The target was a DUF6950 domain-containing protein from Devosia, possibly a single domain of it: MPWPPAIPARVPGWERAFVAVMTEQLALPFGWSPDAHCLGTPALLCVGMTGVDPMHGFKRHSTEAAAWKQLFKLGFSDVEGALQAVFPEISPLLARRGDCGILDQEVEGRPSIATFVIMGSQAVGRSPRGPVYVPVGALRRCFAIGAP

The starting design was a 94-residue minibinder: MSEAKKRAQAKAVVFGLARSLKRLLGKAGLGIPEFSEFMEVVVDTIEELKGDLDKAEERLIEDLRKFLRKKGLSEEAIEKEVEVARRIFEEARQ

Predicted complex (target, then binder):
Amino acid sequence: MPWPPAIPARVPGWERAFVAVMTEQLALPFGWSPDAHCLGTPALLCVGMTGVDPMHGFKRHSTEAAAWKQLFKLGFSDVEGALQAVFPEISPLLARRGDCGILDQEVEGRPSIATFVIMGSQAVGRSPRGPVYVPVGALRRCFAIGAP
Amino acid sequence: MSEAKKRAQAKAVVFGLARSLKRLLGKAGLGIPEFSEFMEVVVDTIEELKGDLDKAEERLIEDLRKFLRKKGLSEEAIEKEVEVARRIFEEARQ
């Protein structure tokens, strides 16, 4: 079975799934969730909005270290590479609610690639101090979740 | 030092080494199996040492030399990569 899977168009009613995923995800404390995959929130959005799990067939990880090893086993040196492999890259000018992107942020004084979810004119990411909102134009790269 | 800071430093080392190693192995015509093999050692070592970067650096530099030598890289390429690895550890501590 080839990976990554082809990601189809969003299903009718995807907006309800988007809200449900984002409500749950933004309520979580910053850090690793025992039931998460290495692609994090974008993978959950993809499942909810398209019905396709981009990590189907991969083990859920109980630790962050295990998730890092899974990422490396797939050949990626960071989450940016994994997002690029799974989701088509798009201009921030074309990114829409439900798409995602990345931005470098600081965690305990260290640079870290943070995943942001596009809500509209702004995108939201998680940080140790709670949700962080930035304009979509501030994102370094954006990725479409769901085929056109 | 706080636990959160230690985790952030460890993460910086792990992903710094991953980026550097992937670039090196790619230039050498090696791929995912070799990359994954060593990065598993990196993650396991840092977890075993509970993020003690001084001990981790000492062990991983030696492991890196042995690994790259076994894969047939020149001593010049190995020492260049070791120097990059040492810088990654140093920067993570700042």

The site centred on a target helix carrying Glu64, Ala65, Trp68, Lys69, Leu71 and Phe72, and continued into the loop from Gly75 to Asp78. Helices 1 and 3 of the binder covered this surface, while the two ends of its chain reached target Glu108 and Arg110. Each candidate was made from the parent, the best design up to that point, and compared with it. Nothing was measured at the bench: all structures and outcomes came from structure prediction.

## Candidate 1

For Lys11→Gln + Phe15→Tyr + Arg19→Met, all in helix 1, the predicted effect was negative. Phe15 had rested against target Trp68, Leu71, Phe72, Ser77 and Asp78, whereas tyrosine kept only Trp68 and Asp78. Gln11 reduced a salt bridge with target Glu64 to a hydrogen bond and left Trp68, while Met19 still touched target Ser77. Both the lost charge pair and the poorer ring fit may have mattered.

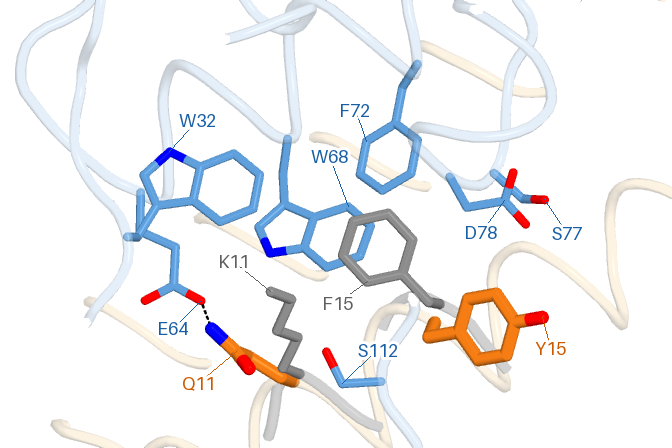
Phe15→Tyr and Lys11→Gln near target Glu64, Trp68, Phe72 and Asp78, with old side chains gray, new ones orange and target residues blue. Each close-up shows one of several predicted models, with close polar atoms joined by dashes; the text follows the consensus of the predictions, so the two can differ.

## Candidate 2

Lys22→His + Val43→Asp was expected to reduce affinity sharply, and no reliable pose emerged. Val43, in helix 3, had nestled among target Ala65, Trp68, Lys69 and Phe72, where burying a carboxylate would probably be costly. The hydrogen bond from Lys22, in helix 1, to the backbone of target Gly75 was also at stake.

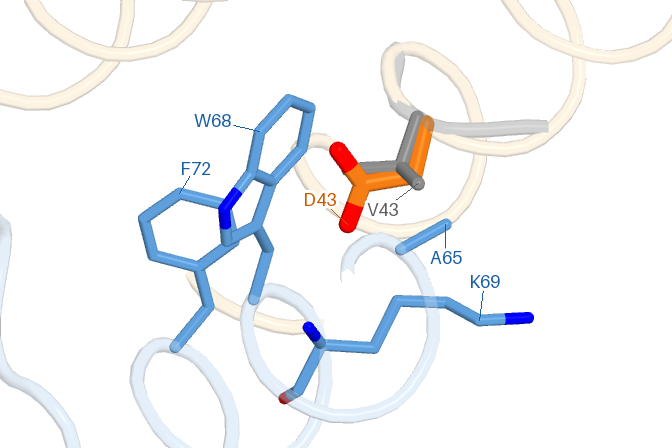
Val43→Asp, laid onto the parent's pose, beside target Ala65, Trp68, Lys69 and Phe72.

## Candidate 3

Phe15→Asn + Glu91→Lys + Gln94→Met had a negative predicted effect. Small, polar Asn15 only grazed target Trp68 and Ser77, and binder Lys11 traded its salt bridge for a hydrogen bond to target Ser112. At the binder's C-terminus, residue 91 remained marginal and Met94 preserved the backbone hydrogen bond to target Arg110, making the missing ring the likeliest cause.

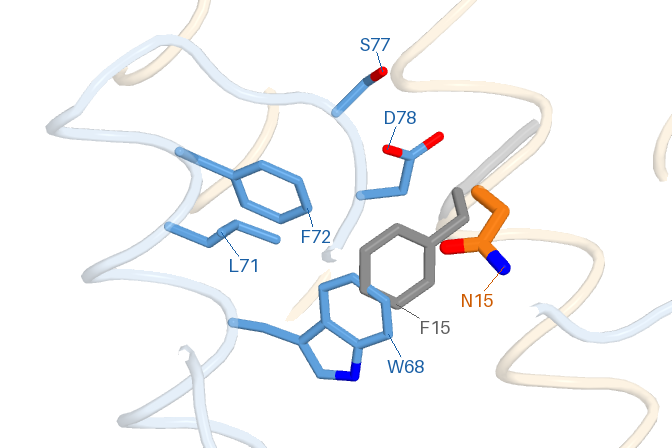
Phe15→Asn with target Trp68, Leu71, Phe72, Ser77 and Asp78.

## Candidate 4

With Phe15→Tyr + Phe35→Tyr, the model pointed to reduced affinity. Tyr15 hydrogen-bonded to target Trp68 but gave up the rest of the phenylalanine's contacts, and binder Lys11 again lost its salt bridge. In helix 3, Tyr35 stayed against target Phe72, Gly75 and Phe76, left Ser77 and bonded to the Phe76 backbone. The new hydrogen bonds apparently did not repay the losses.

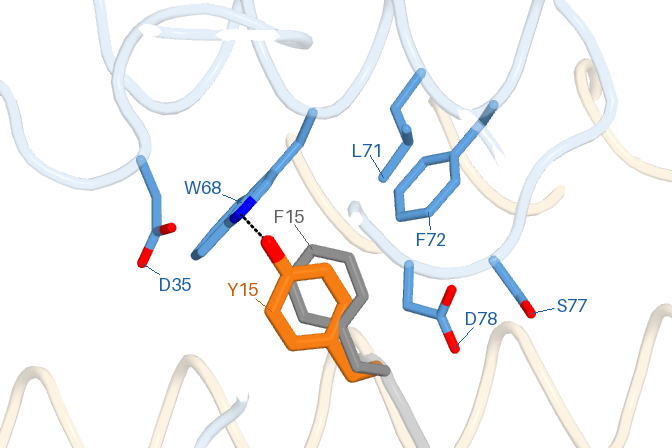
Phe15→Tyr with target Trp68, Leu71, Phe72, Ser77 and Asp78.

## Candidate 5

The predicted effect of Phe15→Asp + Met39→Leu was strongly negative, and the binder could not be placed with confidence. Aspartate put a negative charge where the ring had met hydrophobic side chains and target Asp78, plausibly a double penalty. Leu39, in helix 3, may also have disturbed the contact that methionine had made with target Phe72.

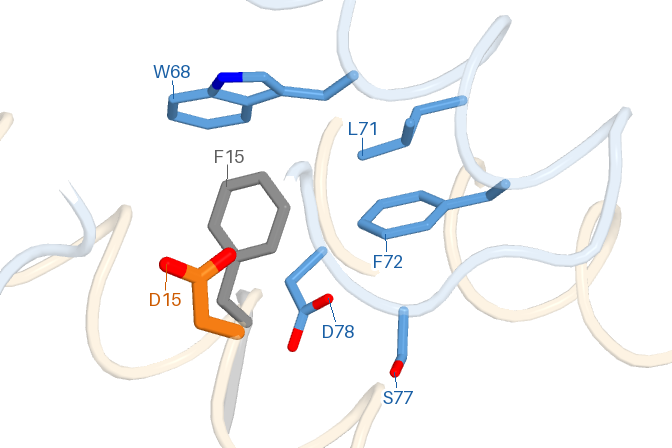
Phe15→Asp, superimposed on the parent's pose, with target Trp68, Leu71, Phe72 and Asp78.

## Candidate 6

A large drop in affinity was expected from Phe35→Val + Glu47→Trp. Val35 made no lasting contact with target Phe72 or the loop beyond it, presumably being too short. Further along helix 3, Trp47 added target Trp32 and Thr63 to the existing Ala65 contact, but the salt bridge from binder Lys11 disappeared. The added bulk seemed no substitute for the lost ring.

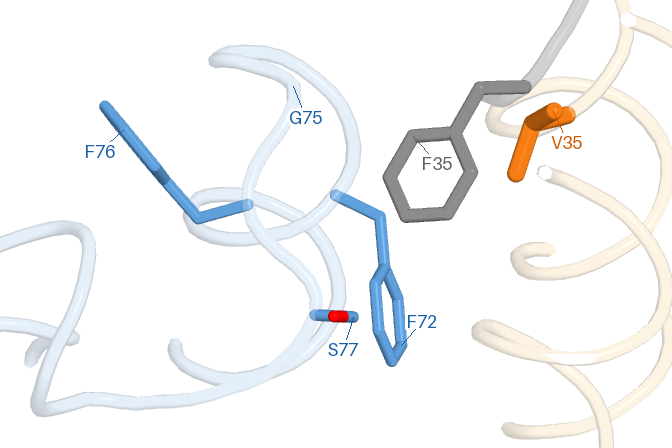
Phe35→Val with target Phe72, Gly75, Phe76 and Ser77.

## Candidate 7

Ala8→Ile + Ser36→Gln + Asp44→Pro gave a markedly negative predicted effect. Ile8, in helix 1, reached target Val107 as well as Glu108, and Gln36 turned a glancing contact into a hydrogen bond with the backbone of target Lys73. Pro44, however, abolished the salt bridge to target Lys69, which binder Glu40 also left. Proline lacks a backbone amide hydrogen and may have distorted helix 3.

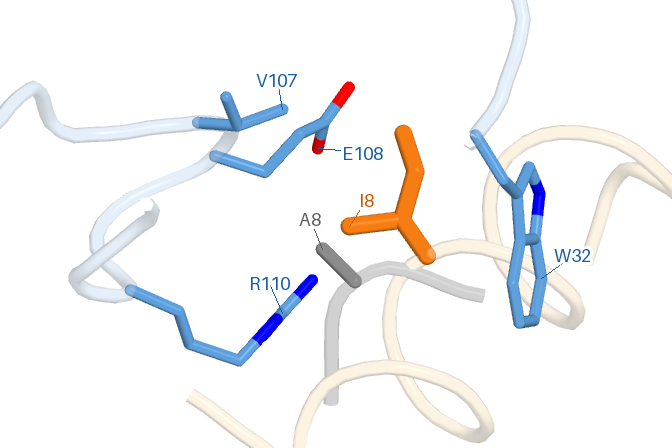
Ala8→Ile with target Trp32, Val107, Glu108 and Arg110.

## Candidate 8

Arg19→Asn + Ile32→Ser + Phe35→Tyr was expected to enhance affinity, and this candidate became the parent. Asn19 hydrogen-bonded to target Ser77, which arginine had merely leaned on, and Tyr35 bonded to the backbone of target Phe76 while still covering Phe72 and Gly75. Loop residue Ser32 let go of target Leu74 and Gly75, and binder Lys22 lost its bond to Gly75, but binder Leu30 settled against Gly75 and Ser77.

Neutral hydrogen-bonding groups seemed to suit this target loop, although no swap could be credited alone. The result also suggested that Tyr15 had been the liability in candidate 4.

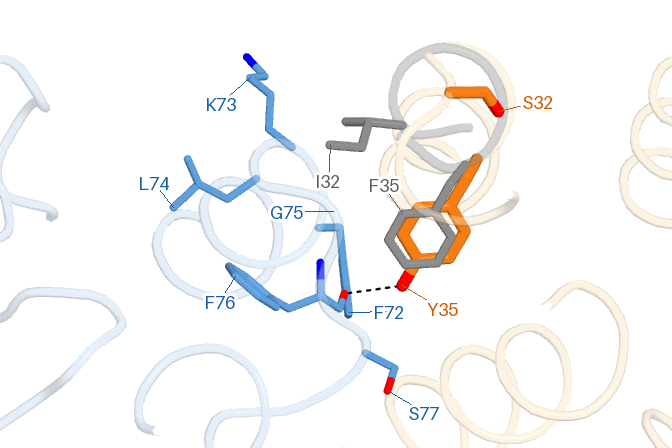
Phe35→Tyr and Ile32→Ser beside target Phe72 and the stretch from Lys73 to Ser77.

## Candidate 9

The predicted effect of Phe15→Arg + Asn19→Glu was negative. Arg15 abandoned the ring's contacts for a hydrogen bond to the backbone of target Pro111, and binder Lys11 and Val43 both slipped off target Trp68. Glu19 lost the bond to target Ser77 and lay near the like-charged Asp78, probably adding repulsion to the loss of packing.

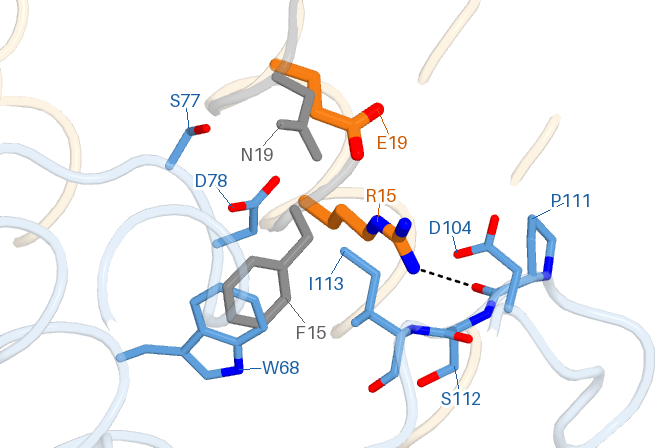
Phe15→Arg and Asn19→Glu with target Trp68, Ser77, Asp78 and Pro111.

## Candidate 10

Gln9→Leu + Phe15→Met + Tyr35→Asn was expected to reduce affinity substantially. Met15 retained only target Trp68 and Phe72, Asn35 held no stable contact, and Leu9, in helix 1, stayed peripheral. Binder Val14 and Val43 also lost target Trp68. Removing both rings probably left the core underfilled, despite new contacts between binder Lys27 and the target loop.

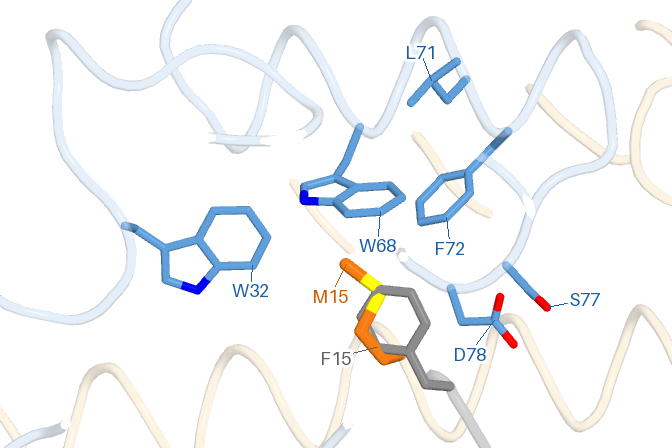
Phe15→Met with target Trp68, Leu71, Phe72, Ser77 and Asp78.

## Candidate 11

For Val43→Tyr + Glu91→Gln, the predicted effect was strongly negative, with no trustworthy pose. Glu91 had only brushed target Arg110, so suspicion fell on position 43. The space between target Ala65, Trp68, Lys69 and Phe72 appeared too tight for tyrosine, just as it had seemed too nonpolar for aspartate.

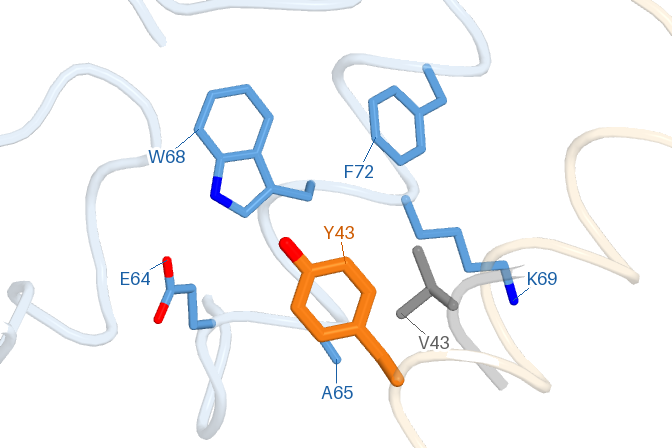
Val43→Tyr with target Glu64, Ala65, Trp68, Lys69 and Phe72.

## Candidate 12

Glu40→Gln + Glu91→Asp + Ala92→Tyr was expected to reduce affinity greatly. The pose shifted, and none of the new residues held on to the target. Position 40, in helix 3, lost target Lys69, position 92, in helix 5, lost its backbone bond to target Arg110, and binder Val43 left Ala65 and Trp68. The contacts did not reveal which swap had prompted the move.

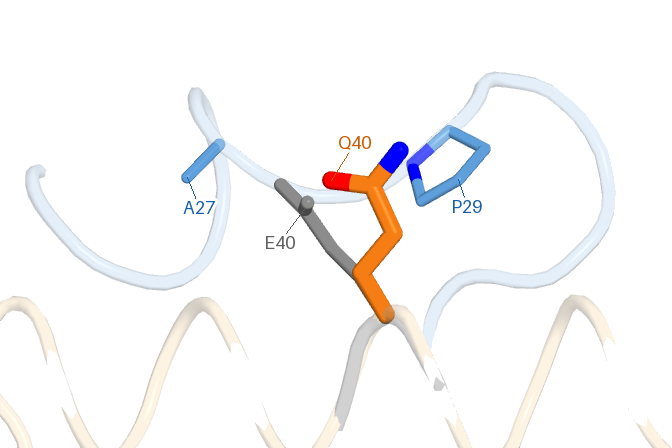
Glu40→Gln, with the old binder laid onto the new pose, near target Ala27 and Pro29.

## Candidate 13

Ala12→Glu + Glu47→Met had an essentially neutral predicted effect, so the parent was kept. Glu12, in helix 1, formed a salt bridge with target Arg110, which alanine had scarcely reached, while Met47 touched target Ala65 as glutamate had. The new charge pair may have been too exposed to water to contribute much.

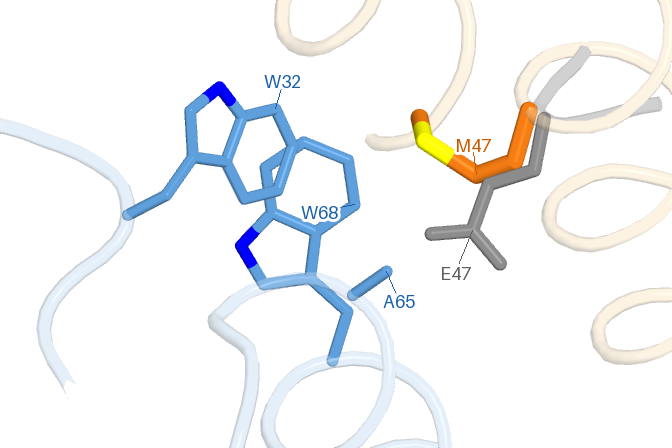
Glu47→Met with target Trp32, Ala65 and Trp68.

## Candidate 14

Little change in affinity was expected from Lys5→His + Lys22→Glu + Glu47→Leu, and the swaps were not retained. His5, early in helix 1, skimmed target Glu108 and Arg110 as lysine had. Glu22 added a hydrogen bond to its contact with target Ser77, and Leu47 remained against target Ala65. These peripheral positions appeared fairly tolerant.

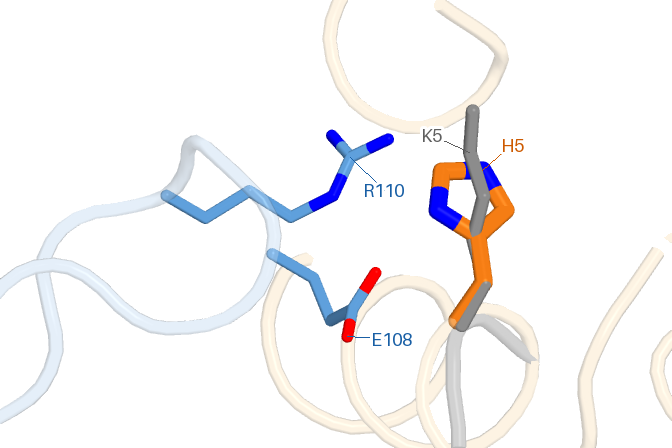
Lys5→His with target Glu108 and Arg110.

## Candidate 15

Met39→Phe + Glu47→Leu produced a large negative predicted effect. The residues still touched target Phe72 and Ala65, respectively, and only the contact between binder Leu30 and target Ser77 was lost, too little to explain the result. Since Leu47 had been tolerated in candidate 14, Phe39 was the likelier cause, perhaps because a rigid ring fitted less well than flexible methionine.

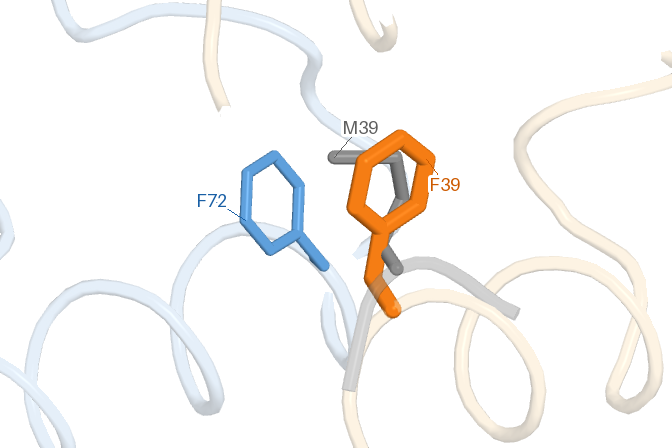
Met39→Phe beside target Phe72.

## Candidate 16

Lys5→Arg + Ala8→Phe + Phe15→Leu was expected to reduce affinity severely. Arg5 made no persistent contact, while Phe8 extended from target Glu108 to Phe30 and Val107. Leu15 kept only target Trp68, from which binder Val14 and Val43 withdrew. Hydrophobicity alone seemed insufficient at position 15, though the bulk at position 8 may also have displaced the helix.

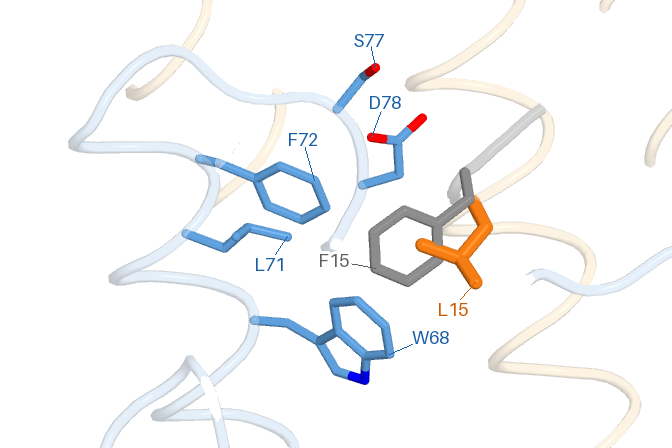
Phe15→Leu with target Trp68, Leu71, Phe72, Ser77 and Asp78.

## Candidate 17

For Ala4→Leu + Glu40→Ile, the predicted effect was positive, and both swaps passed into a new parent. Near the start of helix 1, alanine had hardly reached target Glu108, whereas Leu4 fitted against Phe30, Val107, Glu108 and Pro128. Binder Ala8 also gained Val107. Ile40 kept target Lys69 and added Lys73, presumably along their aliphatic stems. Either swap could have helped by burying more nonpolar surface while leaving the core intact.

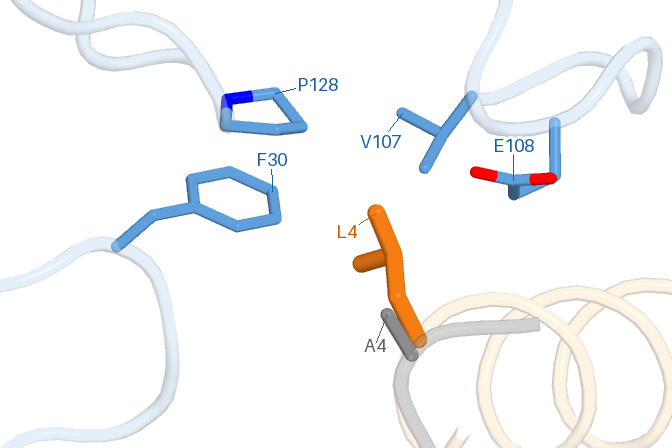
Ala4→Leu with target Phe30, Val107, Glu108 and Pro128.

## Candidate 18

Asn19→Met + Lys27→Asn had a strongly negative predicted effect. Met19 could not reproduce the hydrogen bond to target Ser77 and only grazed Ser77 and Asp78. Position 27, in helix 2, had no lasting target contact in either form. The lost bond was therefore the most visible explanation, although an effect of Asn27 on the binder's fold could not be excluded.

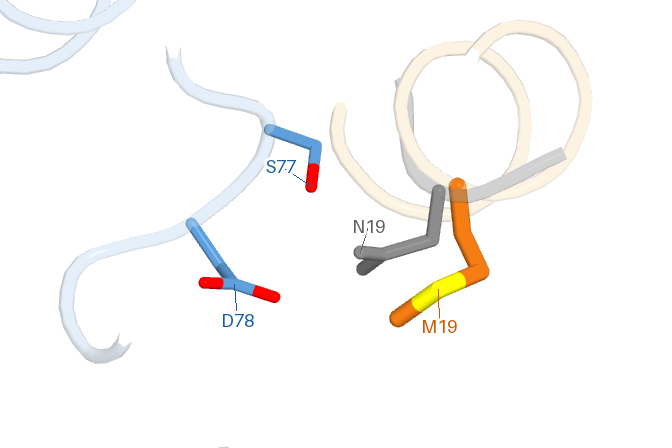
Asn19→Met with target Ser77 and Asp78.

## The resulting design

The best design overall was candidate 17, which carried Ala4→Leu + Arg19→Asn + Ile32→Ser + Phe35→Tyr + Glu40→Ile. Its interface was modelled with confidence, and it was expected to bind more tightly than the starting design.

Its sequence was: MSELKKRAQAKAVVFGLANSLKRLLGKAGLGSPEYSEFMIVVVDTIEELKGDLDKAEERLIEDLRKFLRKKGLSEEAIEKEVEVARRIFEEARQ

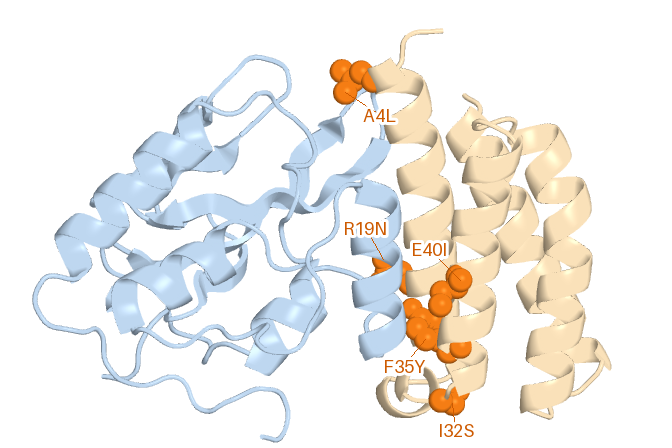
The whole final complex, with the target pale blue, the binder pale orange and side chains differing from the start as orange spheres.

## What the predictions favored

The predictions favored a closely fitted hydrophobic core over target Trp68 and Phe72, built from binder Phe15, compact Val43 and flexible Met39, with support from Val14. Every candidate that replaced one of the first three fared worse, although always alongside other swaps. At the target loop from Gly75 to Asp78, the preferred arrangement combined an aromatic residue at binder position 35, with tyrosine bonding to the backbone, and a short, neutral hydrogen-bonding residue at 19.

Around this core, the favored design placed aliphatic side chains at position 4, against target Phe30, Val107 and Pro128, and at 40, along target Lys69 and Lys73. It held salt bridges from binder Arg7 and Lys11 to target Glu64 and from binder Asp44 to target Lys69. Binder positions 5, 12, 22 and 47 appeared to allow some variation. The predictions argued against replacing Phe15, shrinking residue 35, putting charge or bulk at 43, placing a ring at 39 or proline in helix 3, and bringing an acidic side chain close to target Asp78.